Researcher: The target is a hemerythrin family protein from Campylobacterales.

Target sequence: MLPVWKSRYSVNHTGLDAQHKELFRLAAQVYGLDASAATKARISSLMQAFYAYIKNHFSEEEEYMRIIGYPKLEEHRKQHQEITASLNKIIKQSQSLKEIRVSMRMVVKLWLVNHILEHDMQYERWRKKERHRKIQEADEEYEDI

Starting binder sequence: MSREERQLQREARELIADADRVARGGSAGERARVRREKDVLVPRINRYARNNDDYLELLVLLLLKVMVI

A model of the two together, with the target as the first chain:
């Protein structure tokens, strides 16, 4: 069962939060794919949208982490590369839509739990600590006056 | 199934196989060729895909395979 987006998952960035919400929505649709003929008609557009959205999201998220100076940017970028490689591998190696559906269900489940809920939250937790540290430094300067 | 339909299915399977080969190590020129051939072939497949699951599966597989080359 996939988690749904909740406000506590916010990274306090309107654009990235909107992207995370859309990724939760797209991931839920991928996870809910079944073997019906209606699903076959939808799978191409849904999978292309999901794939394109992830690639764009990772690019914008990496730029954000660079801008804020997140010290583990390269480690996080590597995780993005591993997710992208897993998606590519599923599509390249699968010989049927059934194989793609089954494998994609597992990737979206693991990816949402591990990446958005744990790893993306790490850069927001770091950002909050860094902001708090700078406030403490400013307060200490005023106390010396 | 008509002779034209059998040929269309063969063309689709061949292009899918091409996309698989190109994804493993194709040049930029080979990727561009596969994308152009997909753009020509997709409308032809799509005319049949609404009413035939075999064409629908080929269409979807082709689009996804070309997406990742």
């Amino acid at each position: 069962m996939l988690p749904v987006w909740k406000s506590r998952y916010s990274v306090n960035h309107t654009g990235l939060d909107a992207q995370h919400k859309e990724l939760f929505r797209l991931a839920a649709q991928v996870y809910g794919l079944d073997a019906s003929a209606a699903t076959k008609a939808r799978i191409s557009s849904l999978m292309q949208a999901f794939y394109a959205y992830i690639k764009n999201h990772f690019s914008e998220e990496e730029e954000y982490m660079r801008i804020i100076g997140y010290p583990k940017l390269e480690e996080h970028r590597k995780q993005h590369q591993e997710i992208t490689a897993s998606l590519n591998k599923i599509i390249k190696q699968s010989q049927s839509l059934k194989e793609i559906r089954v494998s994609m269900r597992m990737v979206v489940k693991l990816w949402l739990v591990n990446h958005i809920l744990e790893h993306d939250m790490q850069y927001e937790r770091w950002r909050k600590k860094e902001r708090h540290r700078k406030i403490q430094e400013a307060d200490e300067e005023y106390e010396d006056i | 199934m008509s002779r034209e339909e059998r040929q269309l299915q063969r063309e689709a399977r061949e292009l899918i196989a091409d996309a698989d080969r190109v994804a493993r190590g194709g040049s930029a020129g080979e990727r561009a060729r596969v994308r152009r051939e997909k753009d020509v072939l997709v409308p032809r497949i799509n005319r049949y895909a609404r009413n035939n699951d075999d064409y629908l599966e080929l269409l979807v597989l082709l689009l996804l395979k070309v997406m990742v080359i």

Modeller: All the structures and outcomes here are model predictions, untested by experiment.

Researcher: After L to I at position 56 and E to K at position 57, does the binder bind more or less avidly?

Modeller: Less avidly, the predictions suggest. In the starting design, the binder's loop residue L56 rests against target K40 and A41, while E57, in helix 3, forms a salt bridge with K40 and touches L97. The variant has no reliable pose. Putting a positive charge beside K40 is a plausible cause, though both replacements could contribute.

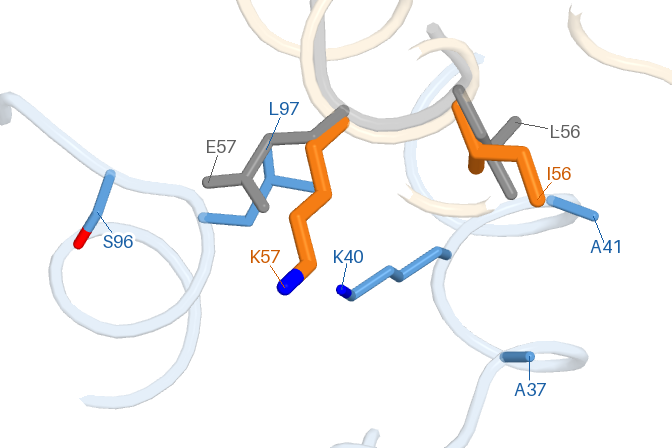
L to I at position 56 and E to K at position 57, overlaid on the earlier pose near K40, A41 and L97, with old side chains gray, new ones orange and target residues blue. These views use one predicted model apiece and draw its polar contacts as dashes; the text follows the consensus of the predictions, so the two can differ.

Researcher: Is binding lost with V to F at position 60 and M to I at position 67?

Modeller: Yes, predicted binding declines, and the variant cannot be placed with confidence. Both positions are in helix 3, where V60 nestles against target I43, S44 and L97, and M67 lies along Q48 and Y51. A ring may be too bulky at 60, or branched isoleucine may lack methionine's reach.

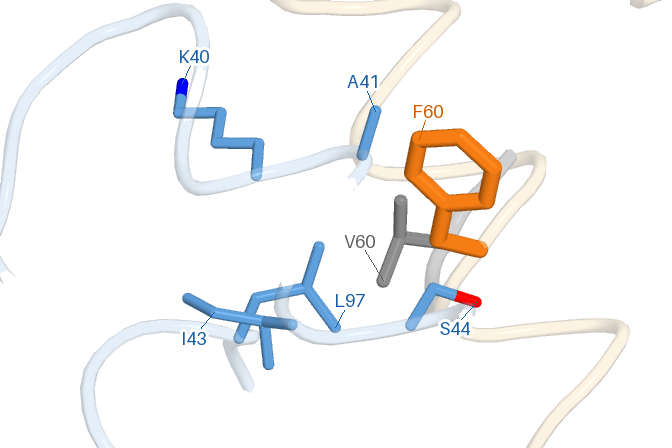
V to F at position 60, with target I43, S44 and L97.

Researcher: Do L to I at position 61, L to K at position 63 and L to F at position 64 leave affinity intact?

Modeller: No, predicted affinity drops. Binder L61 only grazes target Q95, L97 and I100, and L63 brushes S44 and Q48, whereas L64 sits firmly against M47. That makes 64 a natural suspect, but with no dependable pose the three effects cannot be separated.

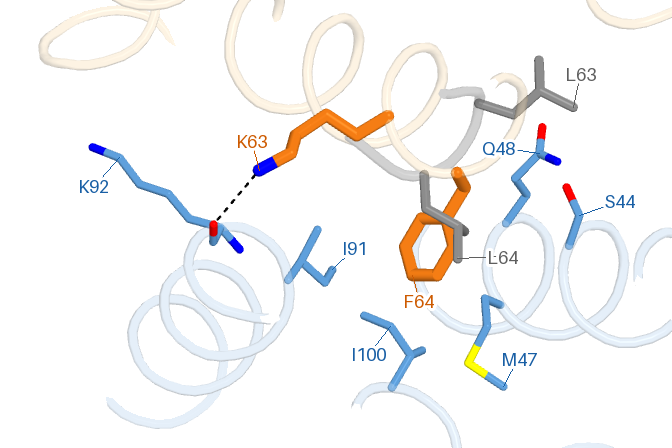
L to F at position 64 and L to K at position 63, with target S44, M47 and Q48.

Researcher: Does the variant with D to W at position 53, L to Y at position 64 and K to D at position 65 bind less well than the working design?

Modeller: Yes, less well in the model, with no convincing arrangement. Tryptophan cannot keep the salt bridge from binder loop residue D53 to target K40, and tyrosine brings a polar ring to the M47 contact. Binder K65 hydrogen-bonds to the backbone of target I91, K92 and S94, where a helix ends. Exposed carbonyls at such an end generally suit a positive donor, and aspartate is short and negative.

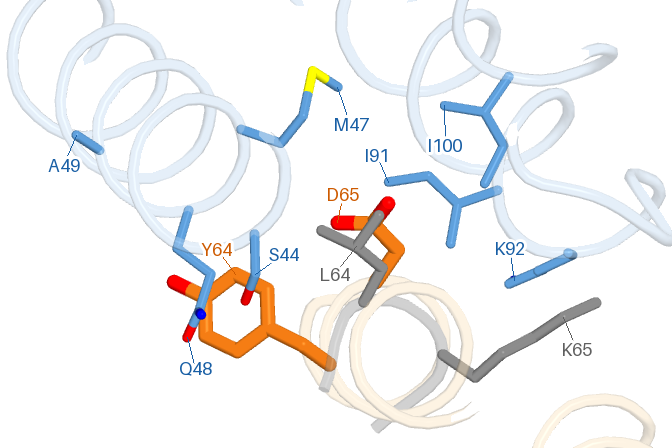
L to Y at position 64 and K to D at position 65, overlaid on the earlier pose near target M47, I91 and K92.

Researcher: Suppose D to P at position 53, V to H at position 60 and V to S at position 68 were introduced. What would happen?

Modeller: Binding is expected to weaken, and the pose becomes uncertain. Proline removes the charge facing target K40, and histidine is larger than the valine beside I43 and L97. Serine offers little of the nonpolar surface that binder V68, late in helix 3, presents to target Y51 and I91. Any of these could matter.

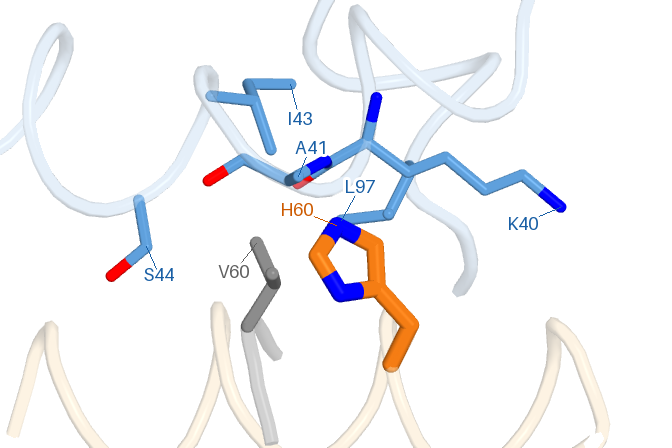
V to H at position 60, overlaid on the earlier pose near target I43, S44 and L97.

Researcher: Would D to F at position 53, L to R at position 64 and K to M at position 65 count as affinity maturation?

Modeller: No, they erode predicted affinity and leave no trustworthy pose. Each swaps the chemistry of a contact: the acid facing target K40 becomes nonpolar, the leucine against M47 becomes charged, and methionine cannot donate lysine's hydrogen bonds to the target backbone.

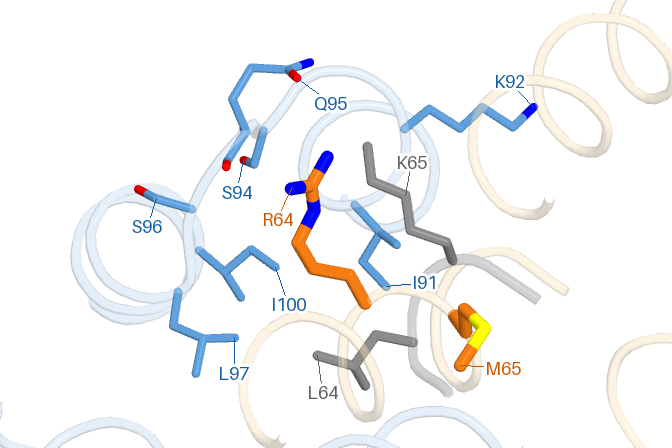
L to R at position 64 and K to M at position 65, overlaid on the earlier pose near target I91, K92, S94 and L97.

Researcher: After A to G at position 23 and K to V at position 65, is binding more or less avid?

Modeller: Less avid, by prediction, with no settled placement. Binder A23, in helix 1, touches target K92; glycine drops that methyl group and may loosen the helix. Valine at 65 has no side-chain donor for the backbone around I91.

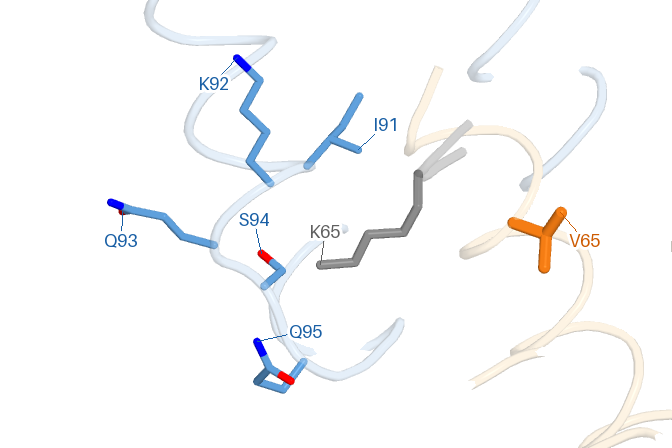
K to V at position 65, overlaid on the earlier pose near target I91, K92 and S94.

Researcher: Is binding lost with E to R at position 57 and K to V at position 65?

Modeller: Yes, modelled binding declines, and again the pose is unresolved. The salt bridge to target K40 would become a meeting of like charges, and the backbone hydrogen bonds from binder position 65 would go. Both variants with V65 fare worse, but each carries a second replacement.

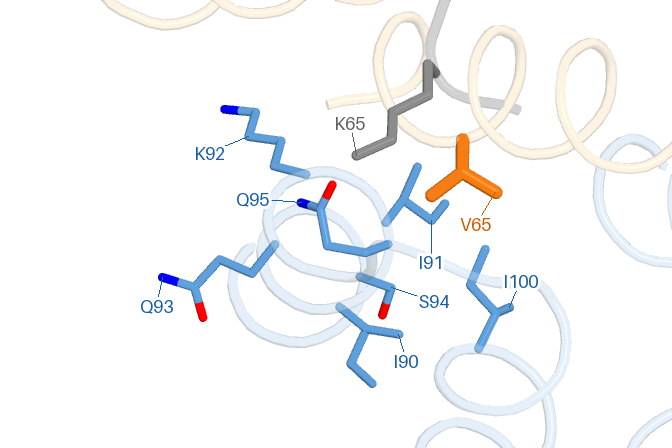
K to V at position 65, overlaid on the earlier pose beside target I91, K92, S94 and Q95.

Researcher: Does L to R at position 64, alone, leave affinity intact?

Modeller: No, computed affinity drops, and this replacement is enough to leave the binder without a credible pose. Leucine gives target M47 a nonpolar partner, and a long, charged arginine is probably costly to bury there.

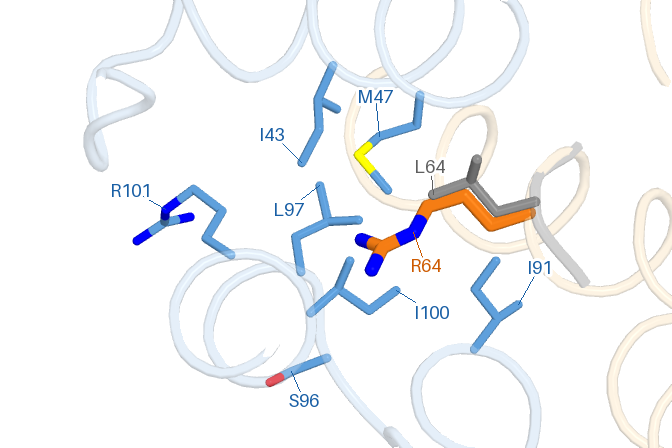
L to R at position 64, overlaid on the earlier pose near target M47, I91, L97 and I100.

Researcher: Does the variant with V to T at position 60 and V to I at position 68 bind less well than the working design?

Modeller: No, it is predicted to bind better and becomes the working design. Binder T60 keeps target S44 and L97 but lets go of I43. The larger I68 retains Y51 and I91 and adds N88 and K92. Elsewhere, binder E57 gains a hydrogen bond to the backbone of target L97, and L61 settles against Q95 and S96. This variant cannot show which replacement deserves the credit.

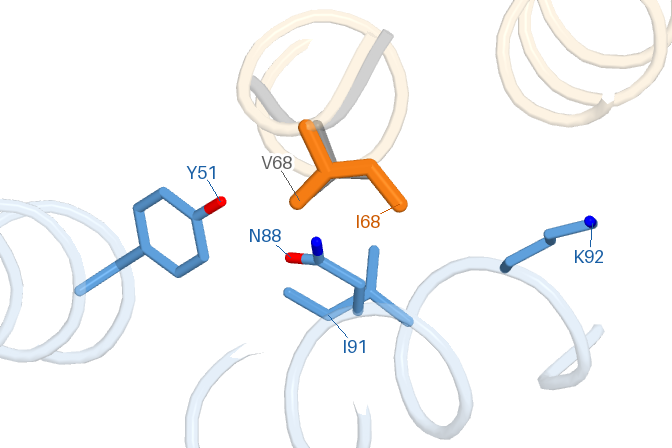
V to I at position 68, with target Y51, N88, I91 and K92.

Researcher: Suppose K to R at position 65 were introduced. What would happen to binding?

Modeller: It is predicted to improve greatly, so R65 is carried forward. Arginine keeps the hydrogen bonds to the backbone of target I91, K92 and S94, and also lies against I91 and K92. Its broad, flat tip may fit this helix end more snugly here. Meanwhile, the salt bridge with target K40 passes from binder E57 to D53, and E57 takes over the S96 contact from L61.

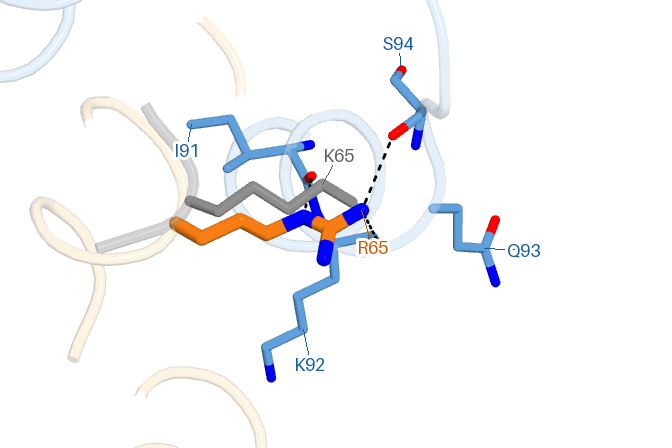
K to R at position 65, with target I91, K92, Q93 and S94.

Researcher: Would D to G at position 53, L to A at position 64 and R to A at position 65 mature affinity?

Modeller: No, predicted affinity erodes sharply, and no clear pose emerges. Shortening these side chains removes the groups that meet target K40, M47 and the backbone around I91, probably leaving too little to hold the binder in place.

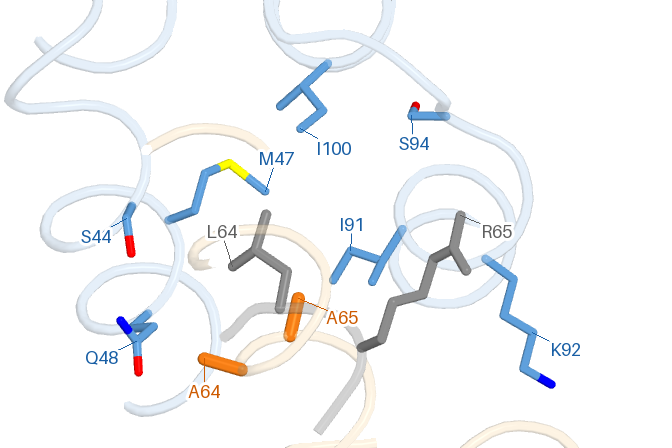
R to A at position 65 and L to A at position 64, overlaid on the earlier pose near target M47, I91, K92 and S94.

Researcher: After R to W at position 65, M to F at position 67 and I to Y at position 68, is binding more or less avid?

Modeller: Much less avid, the model indicates, and it cannot position the variant reliably. These rings may crowd the end of binder helix 3 against target Y51 and I91. Tryptophan also lacks the charge that arginine directs at the target backbone.

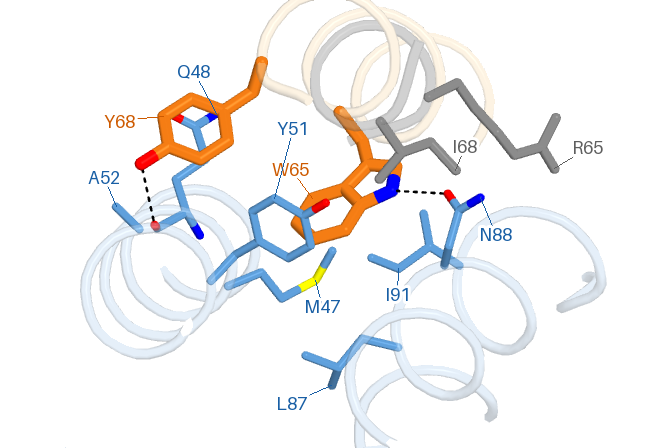
R to W at position 65 and I to Y at position 68, with target Y51, N88 and I91.

Researcher: Is binding lost with T to V at position 60?

Modeller: Yes, predicted binding declines steeply. Valine keeps target S44 and L97 and even regains I43, so the contacts do not explain the loss. The two side chains are similar in size, which suggests that threonine's hydroxyl matters in this background. T60 stays.

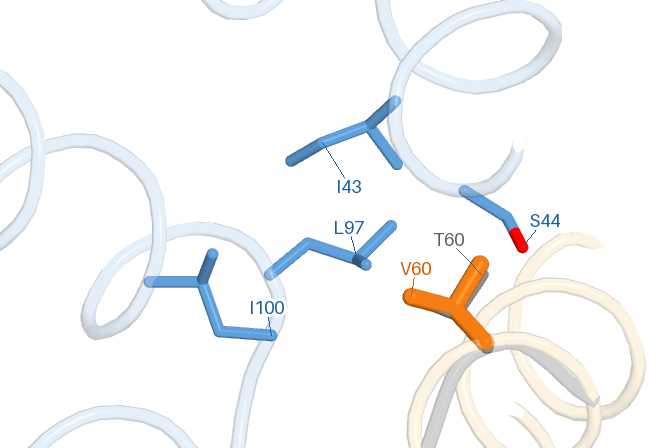
T to V at position 60, with target I43, S44, L97 and I100.

Researcher: Do D to E at position 53, L to V at position 56 and M to Y at position 67 leave affinity intact?

Modeller: No, modelled affinity drops a long way. Binder E53 touches target K40 without a salt bridge, though D54 and E57 now form them, and V56 keeps K40 and A41. Binder Y67 holds Y51 but trades Q48 for K55. Binder L64 also loses M47, and L61 loses Q95. Helix 3 may be less well seated, which the new charge pairs apparently cannot offset.

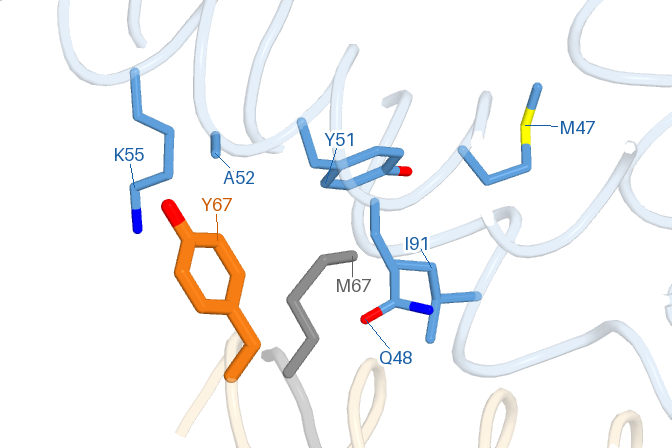
M to Y at position 67, with target M47, Q48, Y51 and K55.

Researcher: Does the variant with L to Q at position 58, R to K at position 65 and I to V at position 68 bind less well than the working design?

Modeller: No, it binds far better in the predictions, and all three replacements are kept. Binder position 58, in helix 3, has no lasting target contact before or after. K65 keeps the backbone hydrogen bonds and lies against target I91, though no longer K92, while V68 keeps all of isoleucine's partners.

Binder N46, in helix 2, gains a hydrogen bond to target Q48. In the binder's loop, Y55 now touches target K40 and makes a backbone hydrogen bond with it, while D53 loses its salt bridge and L56 leaves K40 and A41. Q58 might act indirectly, but its effect is not isolated.

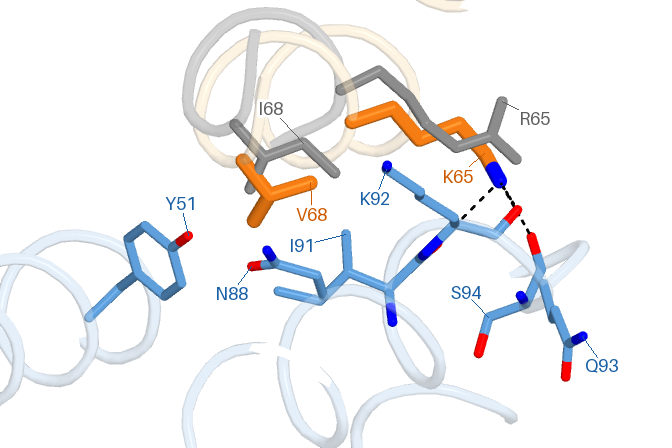
R to K at position 65 and I to V at position 68, with target Y51, N88, I91, K92 and S94.

Researcher: Suppose K to R at position 65 were introduced into this working design. What would happen?

Modeller: Binding is expected to weaken greatly, so K65 stays. The binder adopts a different pose, with R65 against target Q48 and no longer bonded to the backbone of I91, K92 and S94. The same replacement helps when the binder has L58 and I68, so the preference seems to depend on those surroundings.

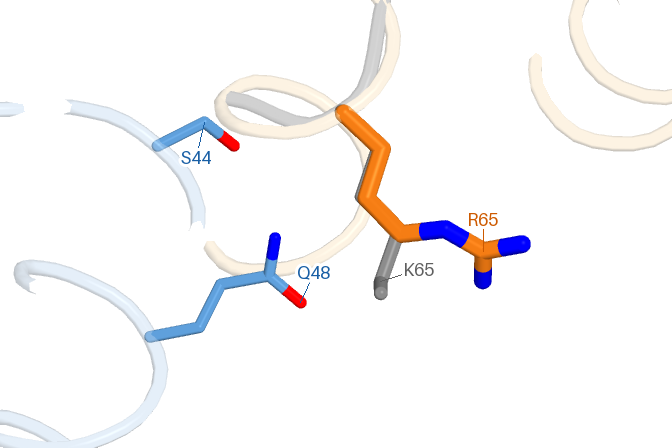
K to R at position 65, with the old binder overlaid on the new pose near target S44 and Q48.

Researcher: Would N to L at position 46, L to F at position 63 and L to F at position 64 mature affinity?

Modeller: No, they severely erode predicted affinity. Binder F63 adds target S44 to its Q48 contact, and F64 spreads from M47 to I43, S44, L97 and I100. But L46 touches S44 instead of hydrogen-bonding to Q48. Binder Y55 loses its hydrogen bond with target K40, K65 loses its bond to I91, and T60 leaves S44. The extra nonpolar contact seems a poor exchange for those interactions.

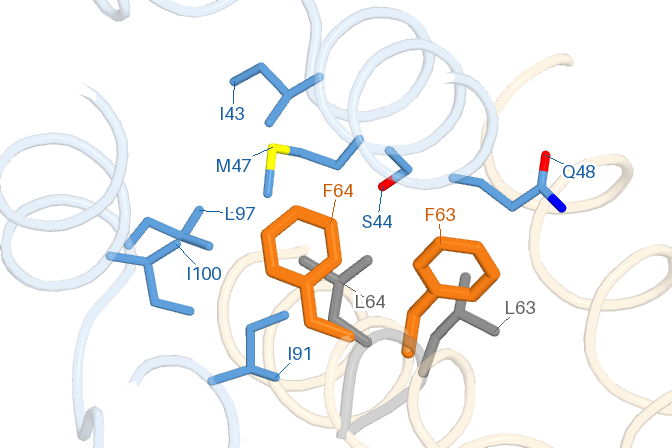
L to F at positions 63 and 64, with target I43, S44, M47, Q48, L97 and I100.

Researcher: Which design is best overall?

Modeller: The one that differs from the start only by V to T at position 60 and L to Q at position 58. It is predicted to bind far better than the start, with a confidently modelled interface.

Final binder sequence: MSREERQLQREARELIADADRVARGGSAGERARVRREKDVLVPRINRYARNNDDYLEQLTLLLLKVMVI

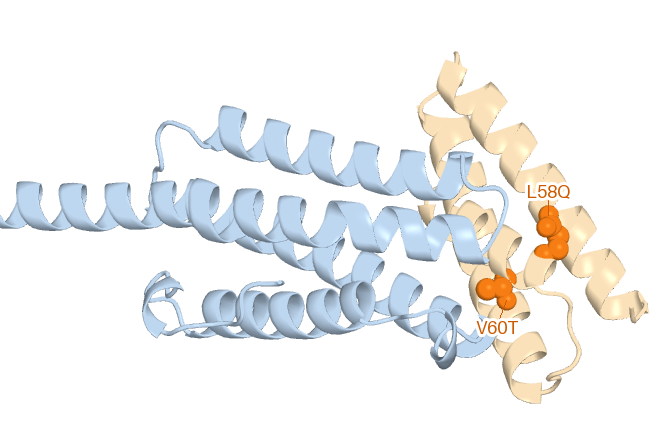
The whole final complex, with the target pale blue, the binder pale orange and the side chains that differ from the start as orange spheres.

Researcher: What does this target want from a binder?

Modeller: The predictions favor an interface carried by helix 3, with modestly sized side chains. That means threonine at 60 against target S44 and L97, leucine at 64 against M47, methionine at 67 along Q48 and Y51, and valine or isoleucine at 68 by Y51 and I91. Position 65 needs a positive donor for the backbone of target I91, K92 and S94: lysine in the final design, with arginine suiting only some backgrounds.

Around these, binder L61 meets target Q95, S96 and L97, N46 and L63 meet Q48, and Y55 and E57 meet K40, where a salt bridge appears dispensable. The clearest things to avoid are arginine at 64 and a return to valine at 60. Variants with aromatic rings at 60 or 63 to 68, or a positive charge at 57, also fare worse, though those replacements always come with others. More contact does not by itself mean better predicted binding.